Engineer: The target is a DUF1642 domain-containing protein from Bacillota: MNKKYEEIKFFAGNTIEQAVKELLSYKEEGKLVCGEFNGVVLYSDIVTMESAYQKITGKTKAEFDKSQQEWKEKYDEKKKKHEDEIPNLTKVWMEKGREILSEDRWEHWDKIVPVRLNDLNEDMELGASLDIVRILNSNGTLDEAKEKIESQGHSGMSFGLVCAMVKEFSDRGNEFVEYVK

The starting nanobody, numbered sequentially along its chain, is: EVQLVESGGGLVEAGGSLRLSCVASGLTFSDFAMAWFRQVPGQEREFVSHISWSGGSTYYADSVKGRFTISRDNAKNAMYLQMNELKPDDTAVYYCAAGPPFYNFNPSRDAYFFWGQGTQVTVSS

Predicted starting complex, target first:
Amino acid sequence: MNKKYEEIKFFAGNTIEQAVKELLSYKEEGKLVCGEFNGVVLYSDIVTMESAYQKITGKTKAEFDKSQQEWKEKYDEKKKKHEDEIPNLTKVWMEKGREILSEDRWEHWDKIVPVRLNDLNEDMELGASLDIVRILNSNGTLDEAKEKIESQGHSGMSFGLVCAMVKEFSDRGNEFVEYVK
Amino acid sequence: EVQLVESGGGLVEAGGSLRLSCVASGLTFSDFAMAWFRQVPGQEREFVSHISWSGGSTYYADSVKGRFTISRDNAKNAMYLQMNELKPDDTAVYYCAAGPPFYNFNPSRDAYFFWGQGTQVTVSS
Repeated sequence: MNKKYEEIKFFAGNTIEQAVKELLSYKEEGKLVCGEFNGVVLYSDIVTMESAYQKITGKTKAEFDKSQQEWKEKYDEKKKKHEDEIPNLTKVWMEKGREILSEDRWEHWDKIVPVRLNDLNEDMELGASLDIVRILNSNGTLDEAKEKIESQGHSGMSFGLVCAMVKEFSDRGNEFVEYVK
Repeated sequence: EVQLVESGGGLVEAGGSLRLSCVASGLTFSDFAMAWFRQVPGQEREFVSHISWSGGSTYYADSVKGRFTISRDNAKNAMYLQMNELKPDDTAVYYCAAGPPFYNFNPSRDAYFFWGQGTQVTVSS
């Protein structure tokens, strides 16, 4: 028996529940409609909430909801642990800035530090940038600074962000960025 | 503690190949859809590829389609990105990401809960 279905598209970011509710609304209208959700084709005339969850996630809805809550709790725990560390990390990075930056740049550095620490992986740019500024402020050559930023490439660091920060926090920053671009 | 650890990055000539790996711990790997993102200096993170929890569905950014292949091995808690025909424009830090499978494919970073620290890929001209 070959049924002819009109194909619809689900929006990026739709949930399973939204997709099922949309298909069931077409079913109430007597329409044969199908749509693809993450590579799984759902059909208006046969879909149920449980069948969709099983096909898409490999779980019952109850199992999925429990698993989702457990992972959200783990995510929130990691985020809170990071947030609890921010006050101490802020003090550490402000002190590191005092060791390297000229006094006229300290206020701006203090504003940047907590912004960069707010992302779980952003404190790498603080250290990488200060390493370059240290070379430039100690009368190092552009080749020495270039060698240093190149050696950082294996740390997963964003080159452009480091360059922008060096530009912001060293009198030689513009010269350096032009040299390494 | 959930950790995603990328490896396999490096320096390669244009036209070459690399295979990235992402190994997960502290989570039930098969509960997650997985993705690769990349970040070019001075730009926001860019979606590269996505794979469903079972590996049965994959998506690719247009710029890498046909050259990159995402895969996963749930028994090893690992996801992979085979990158062929590499171009200088592929130079970036590559991140693995894990998110819940209940969203219809969404290339937004907001769809992912956990992220790795990244591995650098540099493609010389």

Analyst: Every structure here is computed, and every outcome comes from comparing predictions rather than measurements.

Engineer: What does F102H in the binder's CDR3 do?

Analyst: It ranks better and becomes the reference. Like phenylalanine, histidine lies against target Thr15, Ile16 and Phe64 and keeps the backbone hydrogen bond with Ile16, though it loses Gln68. A smaller, more polar ring may suit this spot, but the contacts don't explain the gain.

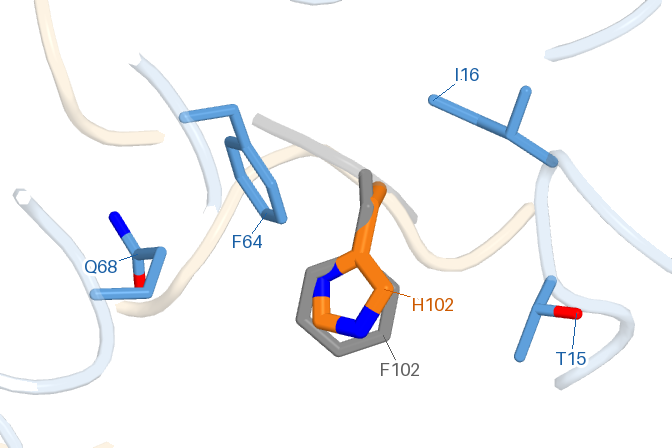
F102H, with the old side chain gray, the new one orange, and target Thr15, Ile16, Phe64 and Gln68 blue. Dashes in these pictures mark polar contacts in a single prediction; the description keeps to bonds found in a majority of the models.

Engineer: And H102F/N106L?

Analyst: That candidate ranks worse. The restored phenylalanine keeps the backbone bond but lacks histidine's packing against target Ile16. Binder Asn106 rests on target Gly13, whereas leucine only grazes Ala12. Either replacement could be responsible.

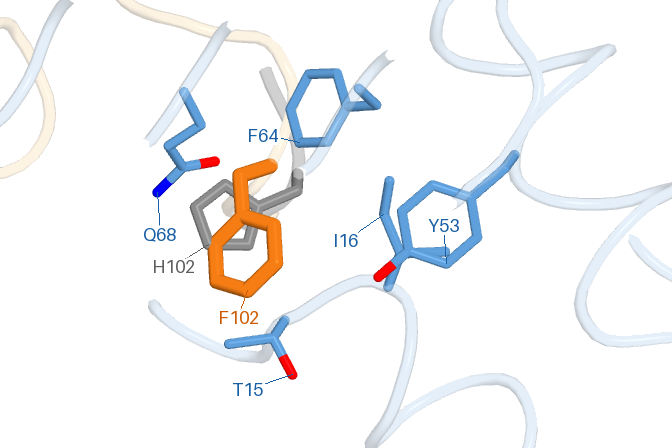
H102F among target Thr15, Ile16, Tyr53, Phe64 and Gln68.

Engineer: How does S52L/Y103E/P107A fare?

Analyst: The calculation strongly disfavors it, and cannot place the binder reliably. In the reference, binder Ser52 and Pro107 hardly engage, while Tyr103 leans on target Thr15 and bonds through its backbone to Asn38. Exchanging that ring for a charge may hurt, as may losing proline's rigidity.

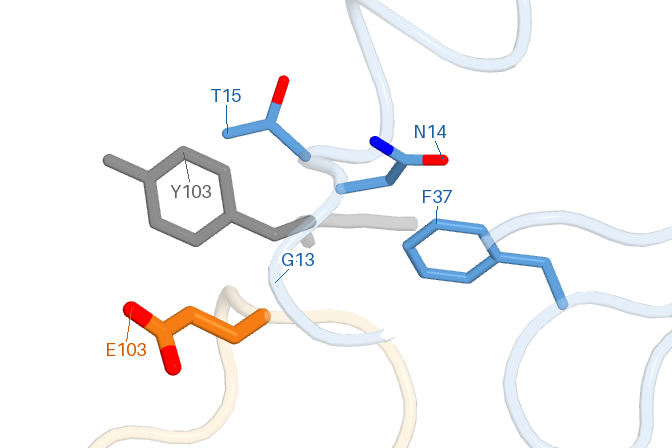
Y103E near target Gly13, Asn14, Thr15 and Phe37.

Engineer: What about Y103Q/F105T?

Analyst: It is predicted to be deleterious. Binder Gln103 touches target Gly13 instead of Thr15. Threonine adds a hydrogen bond to target Asn38, but the backbone bond to Gly13 disappears, and binder Asn104 stops packing against target Asn14. The added polar contact apparently doesn't compensate.

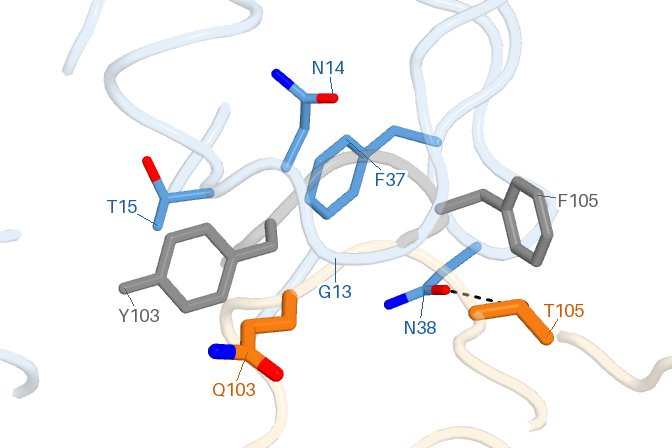
Y103Q/F105T beside target Gly13, Asn14, Thr15, Phe37 and Asn38.

Engineer: And W53K/S57Y/Y103S?

Analyst: It ranks far worse, with no dependable binding geometry. In the reference, binder Trp53 covers target Thr57 and Gly58, binder Ser57 bonds to the target backbone at Asn38 and Gly39, and binder Tyr103 meets target Thr15. CDR2 and CDR3 change together, so the blame can't be assigned.

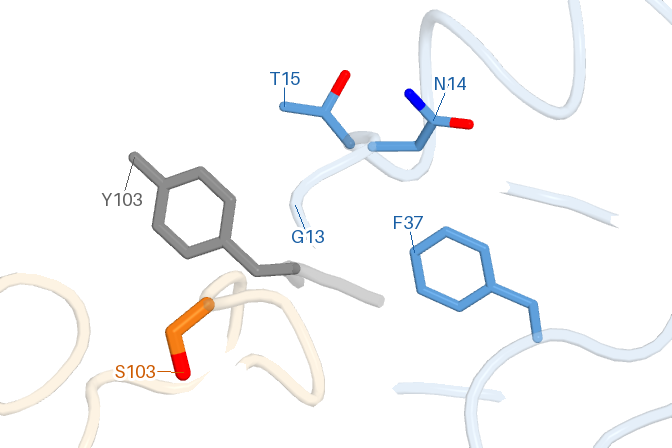
Y103S, overlaid on the earlier pose, with target Gly13, Asn14, Thr15 and Phe37.

Engineer: What does W53K do alone?

Analyst: It is disfavored. Lysine still touches target Thr57 but loses tryptophan's contact with Gly58 and its hydrogen bond to the Ile16 backbone. Binder Ser57 also loses its bond to target Asn38. A slender, flexible chain seems a poor substitute for the flat indole here.

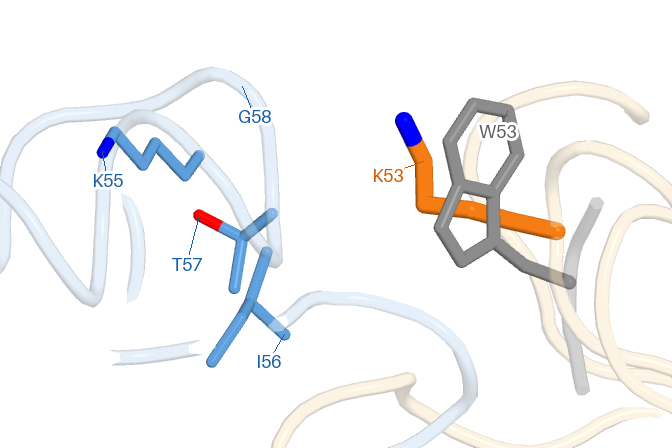
W53K beside target Lys55, Ile16's distant-in-sequence counterpart Ile56, Thr57 and Gly58.

Engineer: What happens with F113I/F114V, at the end of CDR3?

Analyst: The pair is predicted to be beneficial and joins His102 in the reference. Binder Phe113 only skims target Gln68 and Tyr75, while binder Phe114 contacts target Trp71 and Tyr75. Both new residues settle against Trp71, and binder Pro101 regains a backbone bond to target Asn38. Compact, branched side chains may fit that indole better, though neither replacement is isolated.

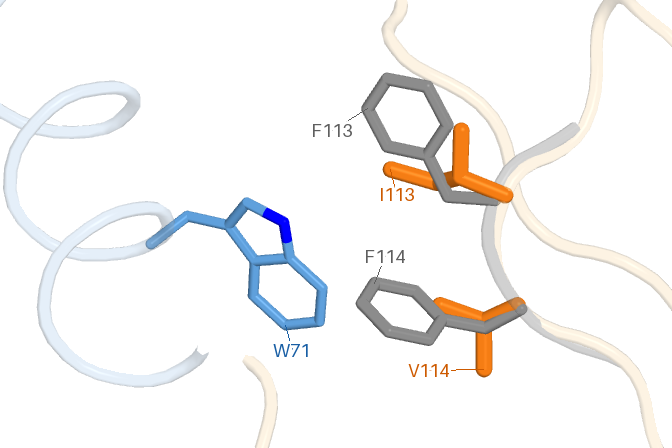
F113I/F114V at target Trp71, with the old binder overlaid on the new pose.

Engineer: How about Y59Q/H102V?

Analyst: This ranks worse. Valine keeps histidine's contacts with target Ile16 and Phe64, and glutamine gives up only tyrosine's faint touch on target Asn38 and Gly39. The binder shifts, but the contacts offer no clear cause.

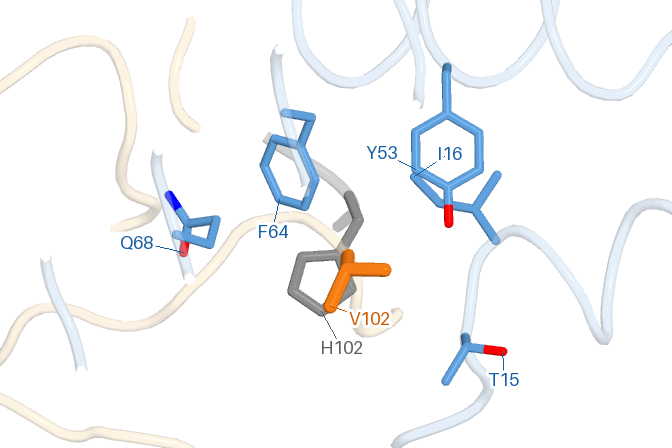
H102V among target Thr15, Ile16, Tyr53, Phe64 and Gln68.

Engineer: And W53K on the current reference?

Analyst: The calculation disfavors it here too. Lysine bonds to the target backbone at Thr57 rather than Ile56, and tryptophan's packing over Thr57 and Gly58 is gone. The binder moves and picks up other contacts, which apparently don't make up the difference.

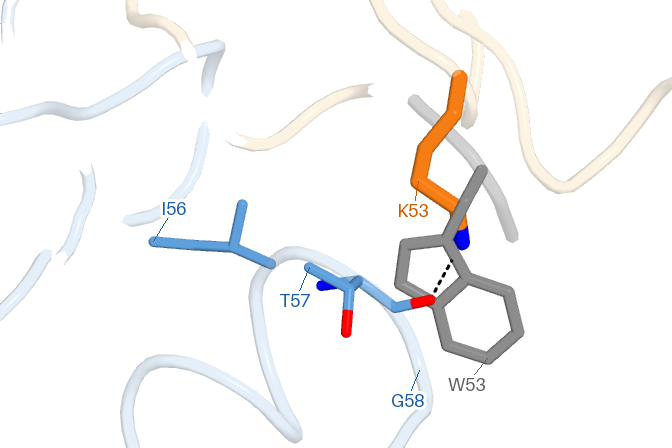
W53K near target Ile56, Thr57 and Gly58.

Engineer: What comes of G26S/Y103T?

Analyst: It is predicted to be neutral, so the reference stands. Binder Gly26 merely brushes target Lys74, and serine has no lasting partner. Threonine loses target Thr15 but retains Gly13 and the backbone bond to Asn38. That suggests the ring at binder position 103 is dispensable, at least in this pairing.

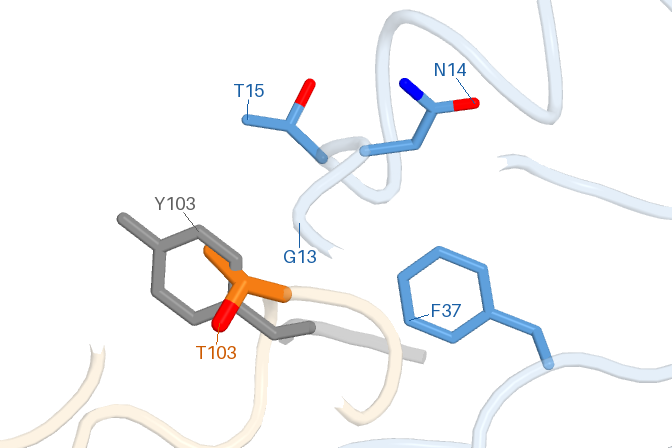
Y103T beside target Gly13, Asn14, Thr15 and Phe37.

Engineer: What about F32L in CDR1?

Analyst: It ranks worse. Binder Phe32 rests against target Trp71, and leucine fails to hold that contact. Being hydrophobic is seemingly not enough; the ring's reach or flat face probably matters.

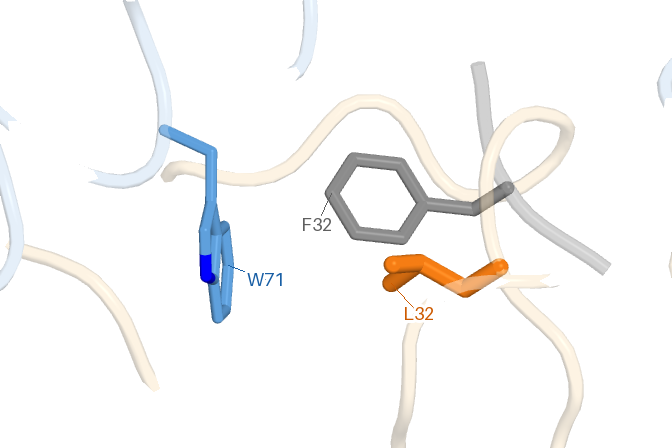
F32L next to target Trp71.

Engineer: And W53R/P101Y/V114I?

Analyst: It is predicted to be strongly deleterious. Arginine bonds to the target backbone at Thr57 instead of Ile56 and loses Gly58. Binder Tyr101 gains contacts with target Asn38 and Ile56 but leaves Thr57, while binder Ile114 loses target Trp71, and the binder repositions. Swapping a rigid proline for a bulky ring may distort CDR3, though the effects can't be separated.

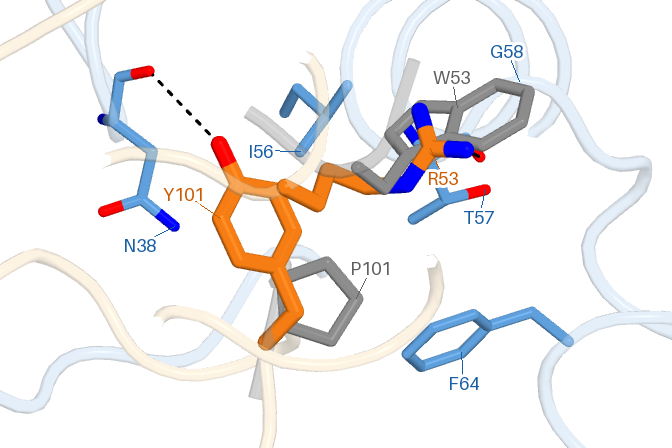
W53R/P101Y with target Asn38, Ile56, Thr57, Gly58 and Phe64.

Engineer: How does G26E/D31E/S57N do?

Analyst: It is disfavored by the calculation. Binder Glu26 finds no stable partner, and Glu31 preserves aspartate's salt bridge with target Lys59. Binder Asn57 lies against target Asn38 and Gly39 without serine's hydrogen bond, and binder Tyr103 loses target Gly13. Those losses may contribute, but no single cause is established.

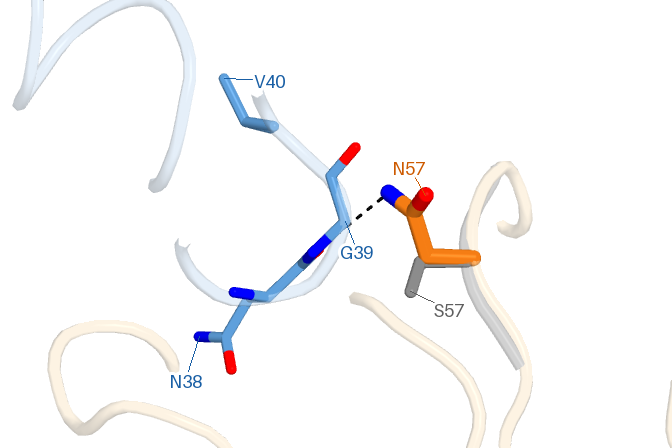
S57N near target Asn38, Gly39 and Val40, with the old binder overlaid on the new pose.

Engineer: What about W53R/Y59V/F105K?

Analyst: The calculation favors it, and it becomes the reference. Arginine gives up target Ile56 and Gly58 but both packs against Thr57 and bonds to its backbone, whereas lysine manages only one or the other. Binder Val59 loses tyrosine's marginal contacts, and Lys105 keeps the backbone bond to target Asn38. As the binder shifts, its Ser52 and Ser57 pack against target Asn38 and its Pro100 meets target Gln68, although Ser57 loses its hydrogen bond. The credit belongs to the combination.

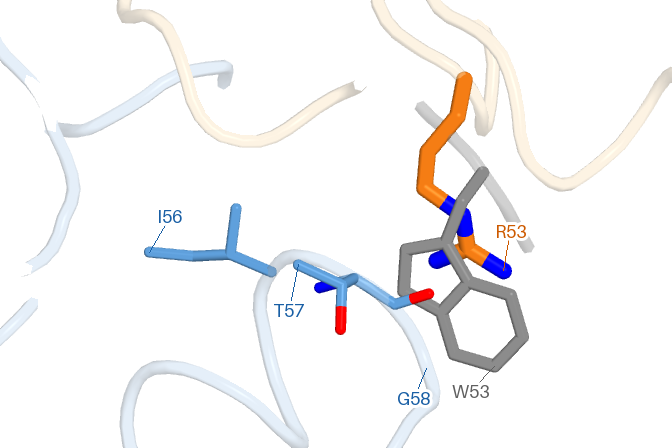
W53R beside target Ile56, Thr57 and Gly58.

Engineer: And S57Q/N104I?

Analyst: It ranks far worse, and no trustworthy pose emerges. Binder Asn104 hydrogen-bonds to the target backbone at Phe10, Phe11 and Asn38, rests on Phe37, and pairs its own backbone with Gly13 and Asn14. Isoleucine's side chain cannot form hydrogen bonds, which is the likely problem, though lengthening binder Ser57 beside target Asn38 may contribute.

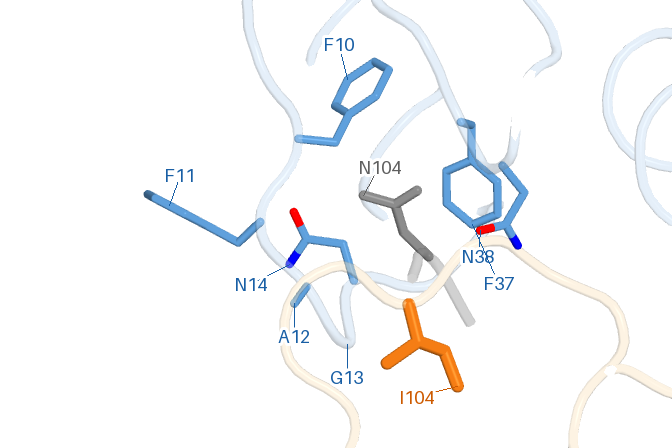
N104I, overlaid on the earlier pose, with target Phe10 through Asn14, Phe37 and Asn38.

Engineer: Which candidate is best overall?

Analyst: The one carrying W53R/Y59V/F102H/F105K/F113I/F114V, which ranks far better than the start and has a confidently predicted interface: EVQLVESGGGLVEAGGSLRLSCVASGLTFSDFAMAWFRQVPGQEREFVSHISRSGGSTVYADSVKGRFTISRDNAKNAMYLQMNELKPDDTAVYYCAAGPPHYNKNPSRDAYIVWGQGTQVTVSS

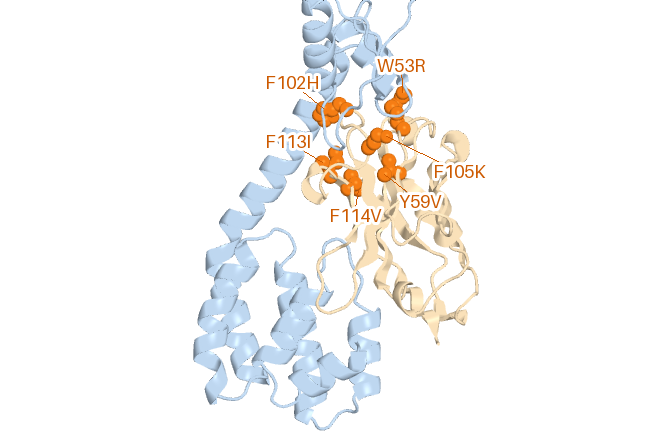
The final complex, with the target pale blue, the binder pale orange, and side chains that differ from the start as orange spheres.

Engineer: What does this target want from a binder?

Analyst: The predictions favor a CDR3 that hydrogen-bonds to the target loops around Gly13 and Asn38, centered on the amide of binder Asn104, with binder Pro101 and His102 against target Phe64. Binder positions 103 and 105 bond through their backbones and accept some replacements, depending on the accompanying changes.

Around target Trp71, they favor an aromatic binder Phe32 and compact Ile113 and Val114. Binder Asp31 supplies an acid for target Lys59, and binder position 53 seems to need both packing and a hydrogen bond near target Thr57, from tryptophan or from arginine alongside Val59 and Lys105.

The predictions argue directly against W53K and F32L. They also strongly disfavor the combinations that remove binder Asn104 or Pro101, or put glutamate or serine at 103.